The target is carbonyl reductase family member 4, from Sauria.

Target sequence: MSKVCAVFGGSRGIGQAVAQLLAQKGYCVAVIARNLDRAQATVDGLGAGHLALSCDITKEEAIQKTFKEIENKLGHISCLVNAAGINRIRPQGQEKQKTWNQD

Starting minibinder sequence: ENEEEEEEDDEEGIVVVYVLVPEGDKTYLHLFRFDREEPDFSYQSAAEEIYNYIVGKPGKLNLKAIEIEDGDDDHLLLLDIFEKLQKENNQ

Computed backbone of the complex, before any changes:
Amino acid sequence: MSKVCAVFGGSRGIGQAVAQLLAQKGYCVAVIARNLDRAQATVDGLGAGHLALSCDITKEEAIQKTFKEIENKLGHISCLVNAAGINRIRPQGQEKQKTWNQD
Amino acid sequence: ENEEEEEEDDEEGIVVVYVLVPEGDKTYLHLFRFDREEPDFSYQSAAEEIYNYIVGKPGKLNLKAIEIEDGDDDHLLLLDIFEKLQKENNQ
């Protein structure tokens, strides 16, 4: 059973490149974007066994439905890559890093 | 044009990517920062760095601190829901 990775923002840029590389490495990839057609275009280039979804990540219910669909169709999600809507950069805050990195 | 991205992302050329890898009872979060204006930037190289983290040993990499801006809580929502899902599915 191939590993599954969810790639948010996978219709362009770094997210698209990640999706392509993971597929080359044998992952089943779920490509998620706000625009389903753009996500599907990425998936069409990956070969068989991948999934395109649309999701508004500002909506908890949409995120939950997206994860369930990925699990139903592809299986357990072994990694998540989020490259969606990350055009805001701010000075170093560090608080959240400590929480996650120390676990 | 309707085929363009709904959100503009051509600010300072910095792209931030969050990567979560569940491993055992923990989920490791790592933040990657890429400067698209650096001479050695390429999408392929960035993807390779992320892939190496995913298959490597999460939590041992010494990367820049996570930068969180007020109003960017939507990315944290995604991360929090993913972690909850992994705990519920506890393999």

All structures and binding effects here are computed predictions, not measurements.

Q: Do Glu3Gln, Leu20Ile and Ile66His cost the binder anything in predicted binding?

A: No, predicted binding holds. Position 20, in the binder's first strand, shares a backbone hydrogen bond with target Leu80 and rests against it, and the equally hydrophobic isoleucine does both too. Position 3 makes no lasting contact either way, and His66 gives up only a faint brush with target Lys96 and Gln97. The starting design remains the parent, the best design so far, on which each mutant is built.

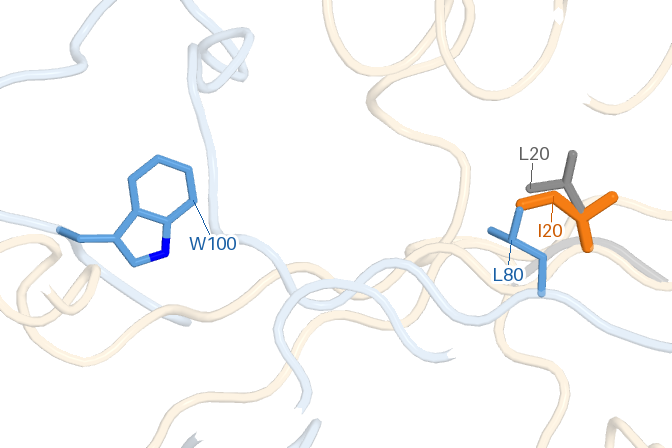
Leu20Ile with target Leu80 and Trp100, showing the old side chain in gray, the new one in orange and target residues in blue. Only one of the repeated predictions is pictured each time, with dashes for its possible hydrogen bonds; the description keeps to bonds found in a majority of the models.

Q: Tell me if Glu7Gln, Leu20Lys and Tyr43Trp compromise binding in the model.

A: Yes, modelled binding is compromised, so the parent stays. Lys20 keeps the backbone hydrogen bond but no longer nestles against target Leu80, plausibly because a charged side chain suits that greasy neighbor poorly. Trp43 covers target Gly13 and Ile14 as tyrosine did, and Gln7 drops a marginal contact with target Arg34. The binder also moves, pulling its Phe41 off target Ile14, so the blame can't be assigned to one change.

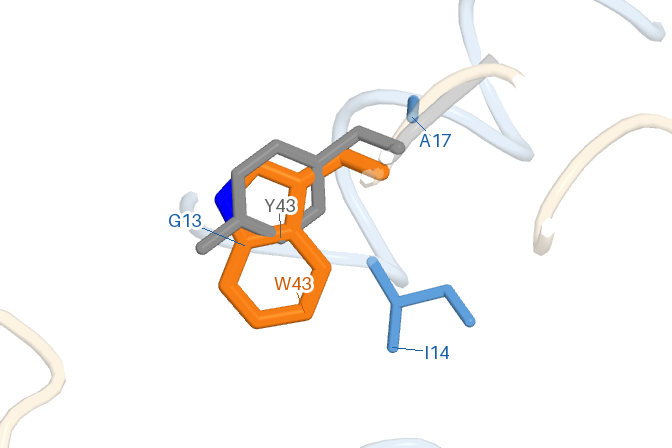
Tyr43Trp with target Gly13, Ile14 and Ala17.

Q: Going by the predictions, would I regret ordering Val16Ile, Val17Trp and Ile81Phe?

A: Probably; predicted binding gets worse, and the parent is kept. In the first strand, Trp17 adds target Val81 and Asn82 to valine's partners, Ile14 and Ala83, while Ile16 loses valine's grip on target Ile86 and Ile89. In the fourth helix, Phe81 extends to target Gln64. The extra bulk may be pushing neighbors away, since the binder shifts and its Val15 leaves target Ile14.

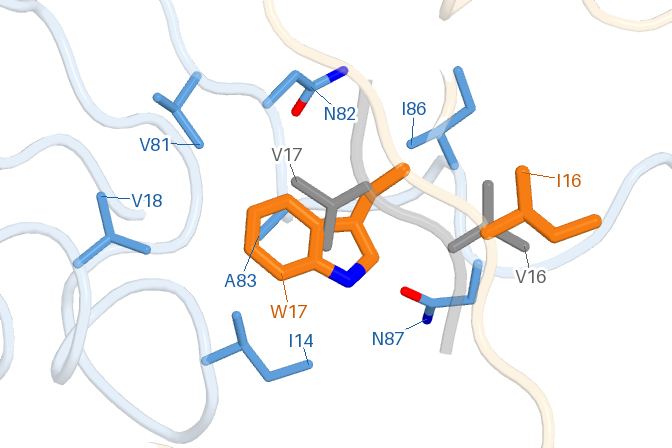
Val17Trp and Val16Ile among target Ile14, Val81, Asn82, Ala83 and Ile86.

Q: Evaluate Glu67Asp, Ile68Leu and Phe82Thr: is the predicted binder better, worse or equivalent?

A: Equivalent in the model, so the parent stands. The binder's Phe82, in the fourth helix, lies against target Phe67, Ile77 and Leu80, and the small threonine holds none of them. Binder positions 67 and 68 stay off the interface. The binder resettles, with its Leu61 making a backbone hydrogen bond to target Ile77, which may offset the loss.

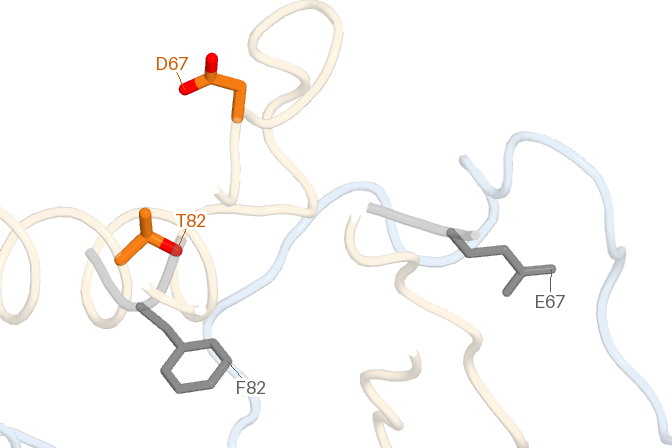
Phe82Thr and Glu67Asp, with the old binder laid onto the new pose and no target residue near enough to draw.

Q: Could Glu6Ile, Arg33Tyr and Ile54Leu boost predicted affinity?

A: No, it likely stays level, and none is carried forward. Ile6 gives up the first helix's salt bridge with target Arg34, while Tyr33 finds target Pro91 where arginine had no steady partner. Leu54, in the second helix, keeps target Cys79 and adds Leu22. New hydrophobic contacts may balance the lost charge pair, or that pair may matter little.

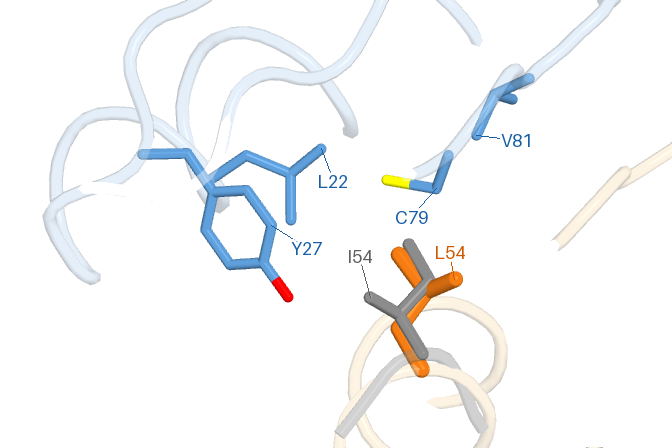
Ile54Leu with target Leu22, Tyr27, Cys79 and Val81.

Q: Tell me plainly whether Tyr28Phe, Ile81Glu and Glu83Tyr are predicted to help or harm binding.

A: Neither, really; the prediction is about the same, and so the parent remains. Glu81 loses isoleucine's contacts with target Ile63 and Phe67 and puts a negative charge beside target Glu60, which looks unfavorable. Phe28 and Tyr83 have no stable partners. The binder moves and again pairs its Leu61 with target Ile77, but the contacts don't clearly explain the tolerance.

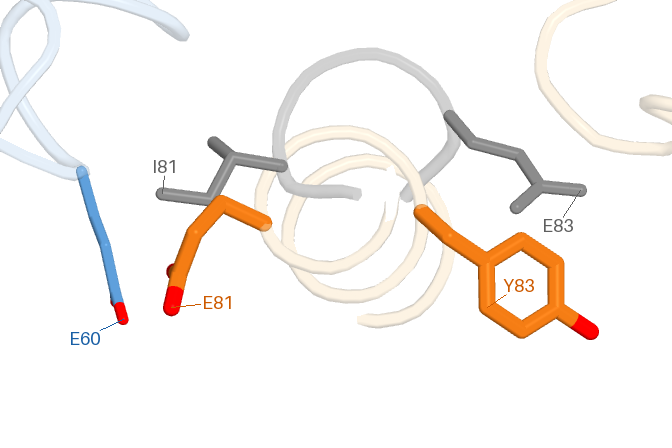
Ile81Glu and Glu83Tyr, with target Glu60 drawn and the old binder laid onto the new pose.

Q: Do Tyr43Met, Asp74Thr and Phe82Leu cost anything in modelled binding?

A: No, modelled binding holds, and the parent is unchanged. Met43 covers target Gly13 and Ile14 from the second helix, suggesting that this spot doesn't require an aromatic ring. Thr74 lets go of target Thr58, and Leu82 trades phenylalanine's contacts for a graze of target Ile63. Once more, the binder rearranges and copes without Phe82.

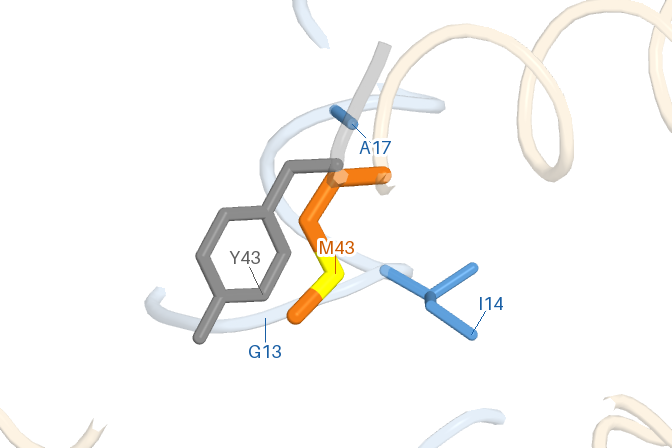
Tyr43Met with target Gly13, Ile14 and Ala17.

Q: Tell me if Ile50Tyr compromises predicted binding.

A: Yes, predicted binding is severely compromised, and the change is dropped. In the parent, Ile50 sits in the second helix against target Val18. With tyrosine there, the model can't place the binder reliably, so there are no new contacts to read. The likely reason is that a long ring with a polar tip doesn't fit a snug hydrophobic site.

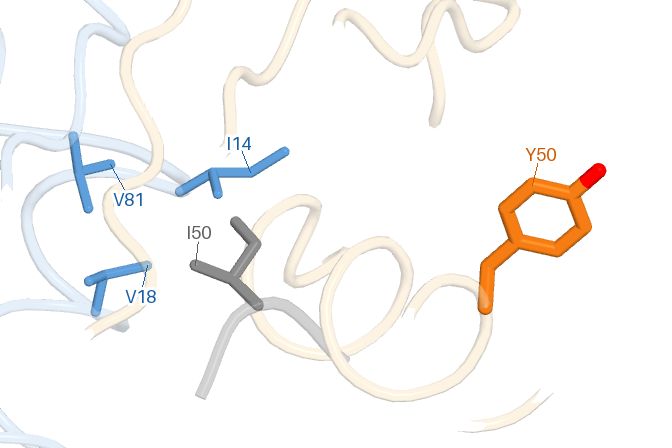
Ile50Tyr laid onto the parent's pose, with target Ile14, Val18 and Val81.

Q: Is Arg33Lys something I'd regret ordering, on predicted binding?

A: Not really; predicted binding is about the same, and the parent stays. This second-strand position keeps its positive charge, and neither side chain engages the target in a lasting way.

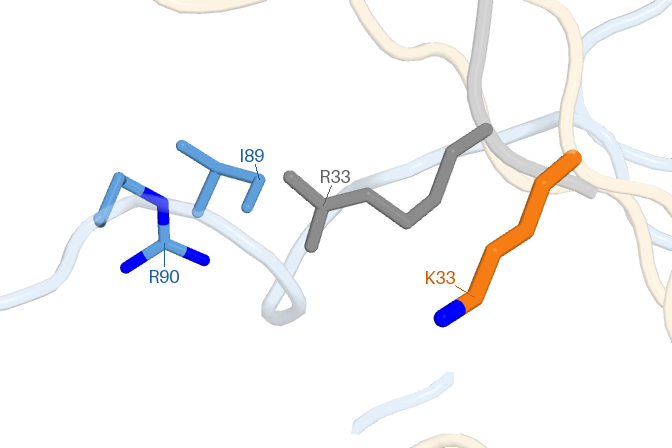
Arg33Lys with target Ile89 and Arg90.

Q: Evaluate Gly71Leu, Ile81Leu and Gln86Val: better, worse or equivalent in the model?

A: A better predicted binder, and this mutant becomes the parent. In the fourth helix, Gln86 only skims target His76 and Ile77, whereas Val86 settles against target Phe67 and Leu80, a natural home for a small hydrophobic group. Leu81 keeps target Glu60 and Ile63 but releases Phe67, and Leu71, in a loop, has no steady partner. The binder shifts, bringing its Phe82 onto target Phe8 and Ile63. Val86 is an appealing explanation, but these changes aren't tested separately.

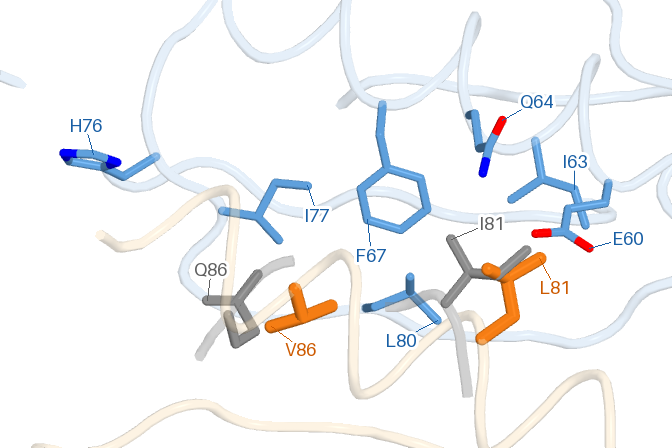
Ile81Leu and Gln86Val with target Glu60, Ile63, Phe67, His76, Ile77 and Leu80.

Q: Could Val16Leu, Asp70Asn and Leu85Tyr boost the computed affinity?

A: No, it likely stays level, so the parent is retained. Leu85, in the fourth helix, lies against target Ile63, Gln64 and Phe67. Tyrosine keeps Phe67 but reaches away from the others, hydrogen bonding to target Glu71, His76 and the Ile77 backbone. Leu16 picks up target Ile86, and Asn70 loses a slight touch with target Lys98. The gains may be cancelled by lost hydrophobic contact, as the binder's Phe82 also leaves target Phe8 and Ile63.

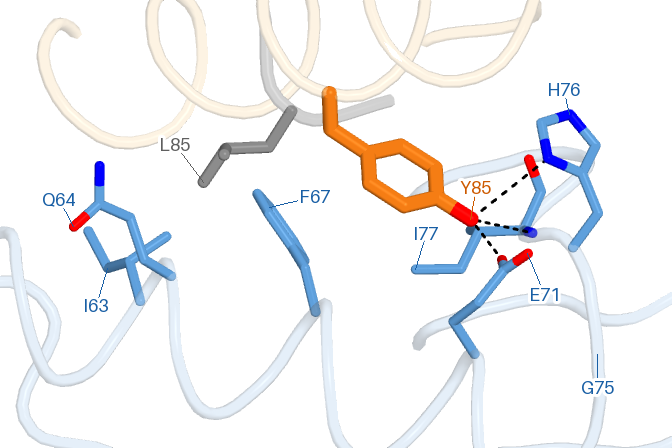
Leu85Tyr with target Ile63, Gln64, Phe67, Glu71, His76 and Ile77.

Q: Tell me plainly whether Glu48Val helps or harms predicted binding.

A: Neither, in the model, and it isn't adopted. Both side chains merely graze target Leu21 from the second helix, so valine probably has little surface to bury. A shift lets the binder's Glu7 form a salt bridge with target Arg38, with no evident benefit.

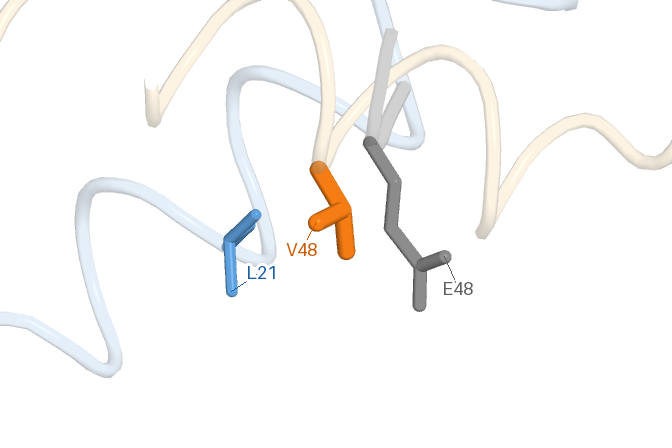
Glu48Val with target Leu21.

Q: Does Phe82Gln cost us anything in predicted binding?

A: No, it gains predicted binding and becomes the parent. Phe82 touches target Phe8, Ile63, Phe67, Leu80 and Asn82, while glutamine keeps only Phe67 and Leu80. As the binder adjusts, its Leu78 meets target Ile63 and its His75 hydrogen bonds to the backbone of target Ala84. A slimmer, flexible side chain may let the fourth helix seat better. Smaller size is no guarantee, though: threonine and leucine brought no gain, albeit in the earlier parent and alongside other changes.

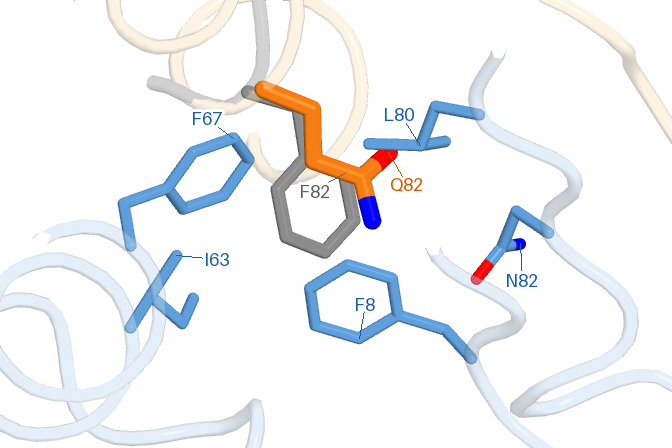
Phe82Gln with target Phe8, Ile63, Phe67, Leu80 and Asn82.

Q: Tell me if Ile68Leu compromises modelled binding.

A: No, modelled binding is intact, and the parent carries on. The binder moves, but this third-helix position has no persistent target contact with either of these similar side chains.

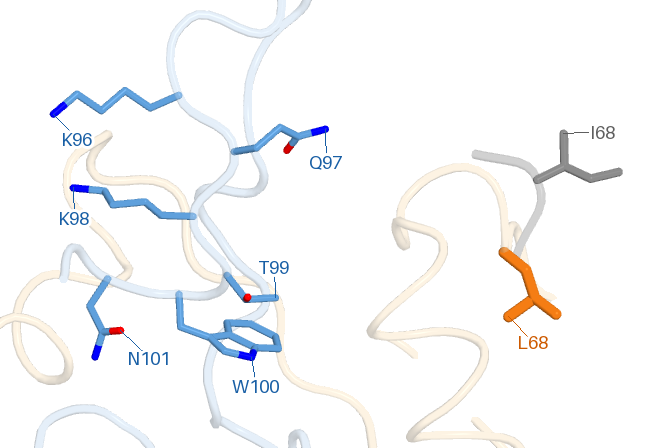
Ile68Leu with target residues Lys96 through Asn101.

Q: Judging by the model, would I regret ordering Glu6Asp, Glu7Asp and Leu85Tyr?

A: Probably; predicted binding gets worse, and the parent stays. The first-helix changes add only a glancing contact between Asp6 and target Arg38. Tyr85 keeps target Phe67 but loses Ile63 and Gln64, this time without compensating hydrogen bonds. Farther along the helix, the binder's Val86 leaves target Phe67 and its Asn89 leaves target Ile77. The ring may be dislodging the helix end, though the aspartates could contribute.

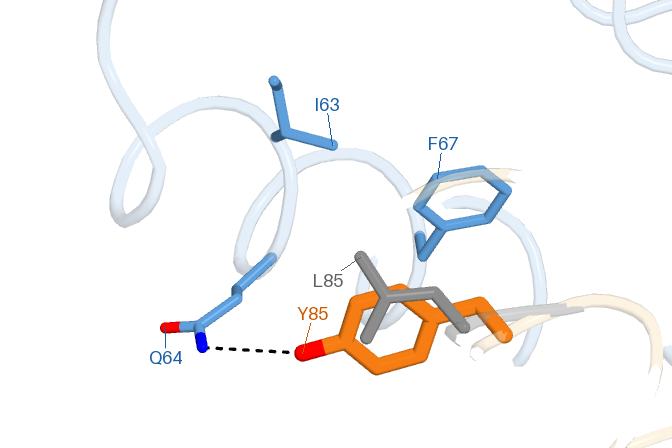
Leu85Tyr with target Ile63, Gln64 and Phe67.

Q: Evaluate Asp10Pro, Val17Ile and Leu85Tyr: better, worse or equivalent predicted binder?

A: A worse predicted binder, so none is kept. Pro10 loses a faint loop contact with target Asn87, and Ile17 keeps valine's partners, target Ile14 and Ala83. Tyr85 holds target Gln64 and Phe67 but not Ile63. Again the binder's Val86 comes off target Phe67, and its Asn89 loses hydrogen bonds to target His76 and Ile77. The repetition points toward Tyr85 in this parent, although it is never tested alone and was tolerated earlier, when it made hydrogen bonds of its own.

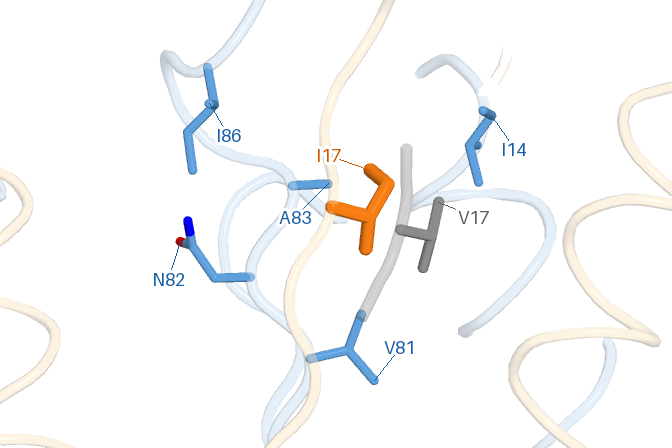
Val17Ile with target Ile14, Val81, Asn82, Ala83 and Ile86.

The best design overall carries Gly71Leu, Ile81Leu, Phe82Gln and Gln86Val. It is predicted to bind better than the start, with a confidently modelled interface.

Final sequence: ENEEEEEEDDEEGIVVVYVLVPEGDKTYLHLFRFDREEPDFSYQSAAEEIYNYIVGKPGKLNLKAIEIEDLDDDHLLLLDLQEKLVKENNQ

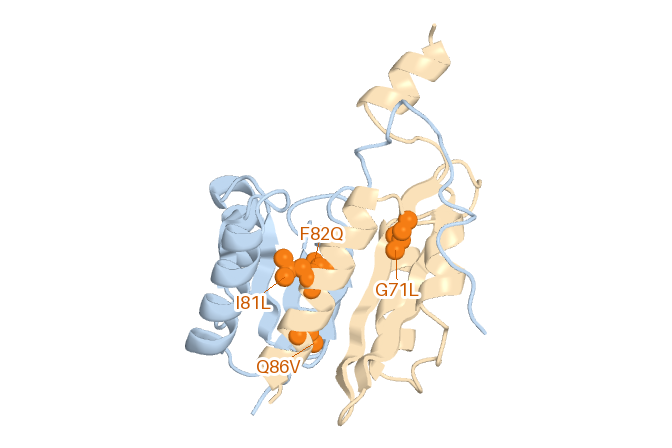
The final complex, with the target pale blue, the binder pale orange and side chains that differ from the start as orange spheres.

So what does this target want? The predictions favor a binder strand that pairs with the target's, through backbone hydrogen bonds from Tyr18 to target Asn82 and from Leu20 to target Leu80. Compact hydrophobic side chains suit binder positions 15, 17, 19 and 20; the mutants containing Trp17 or Lys20 fare worse.

They also favor hydrophobic cover for the target helix from Ile14 to Leu22, supplied by the binder's Phe34, Phe41, Tyr43, Ala46, Ala47, Ile50 and Tyr51. Position 43 accepts methionine, but position 50 appears to need a compact aliphatic side chain, and tyrosine there is the clearest thing to avoid.

Against target Ile63, Phe67 and Leu80, the predictions prefer moderate side chains on the fourth helix: leucines at 78, 81 and 85, glutamine at 82 and valine at 86. The binder's His75, Asn89 and Asn90 secure that helix with hydrogen bonds to the target backbone. Be wary of aromatic rings at 82 and 85, since touching more of the target does not reliably improve predicted binding.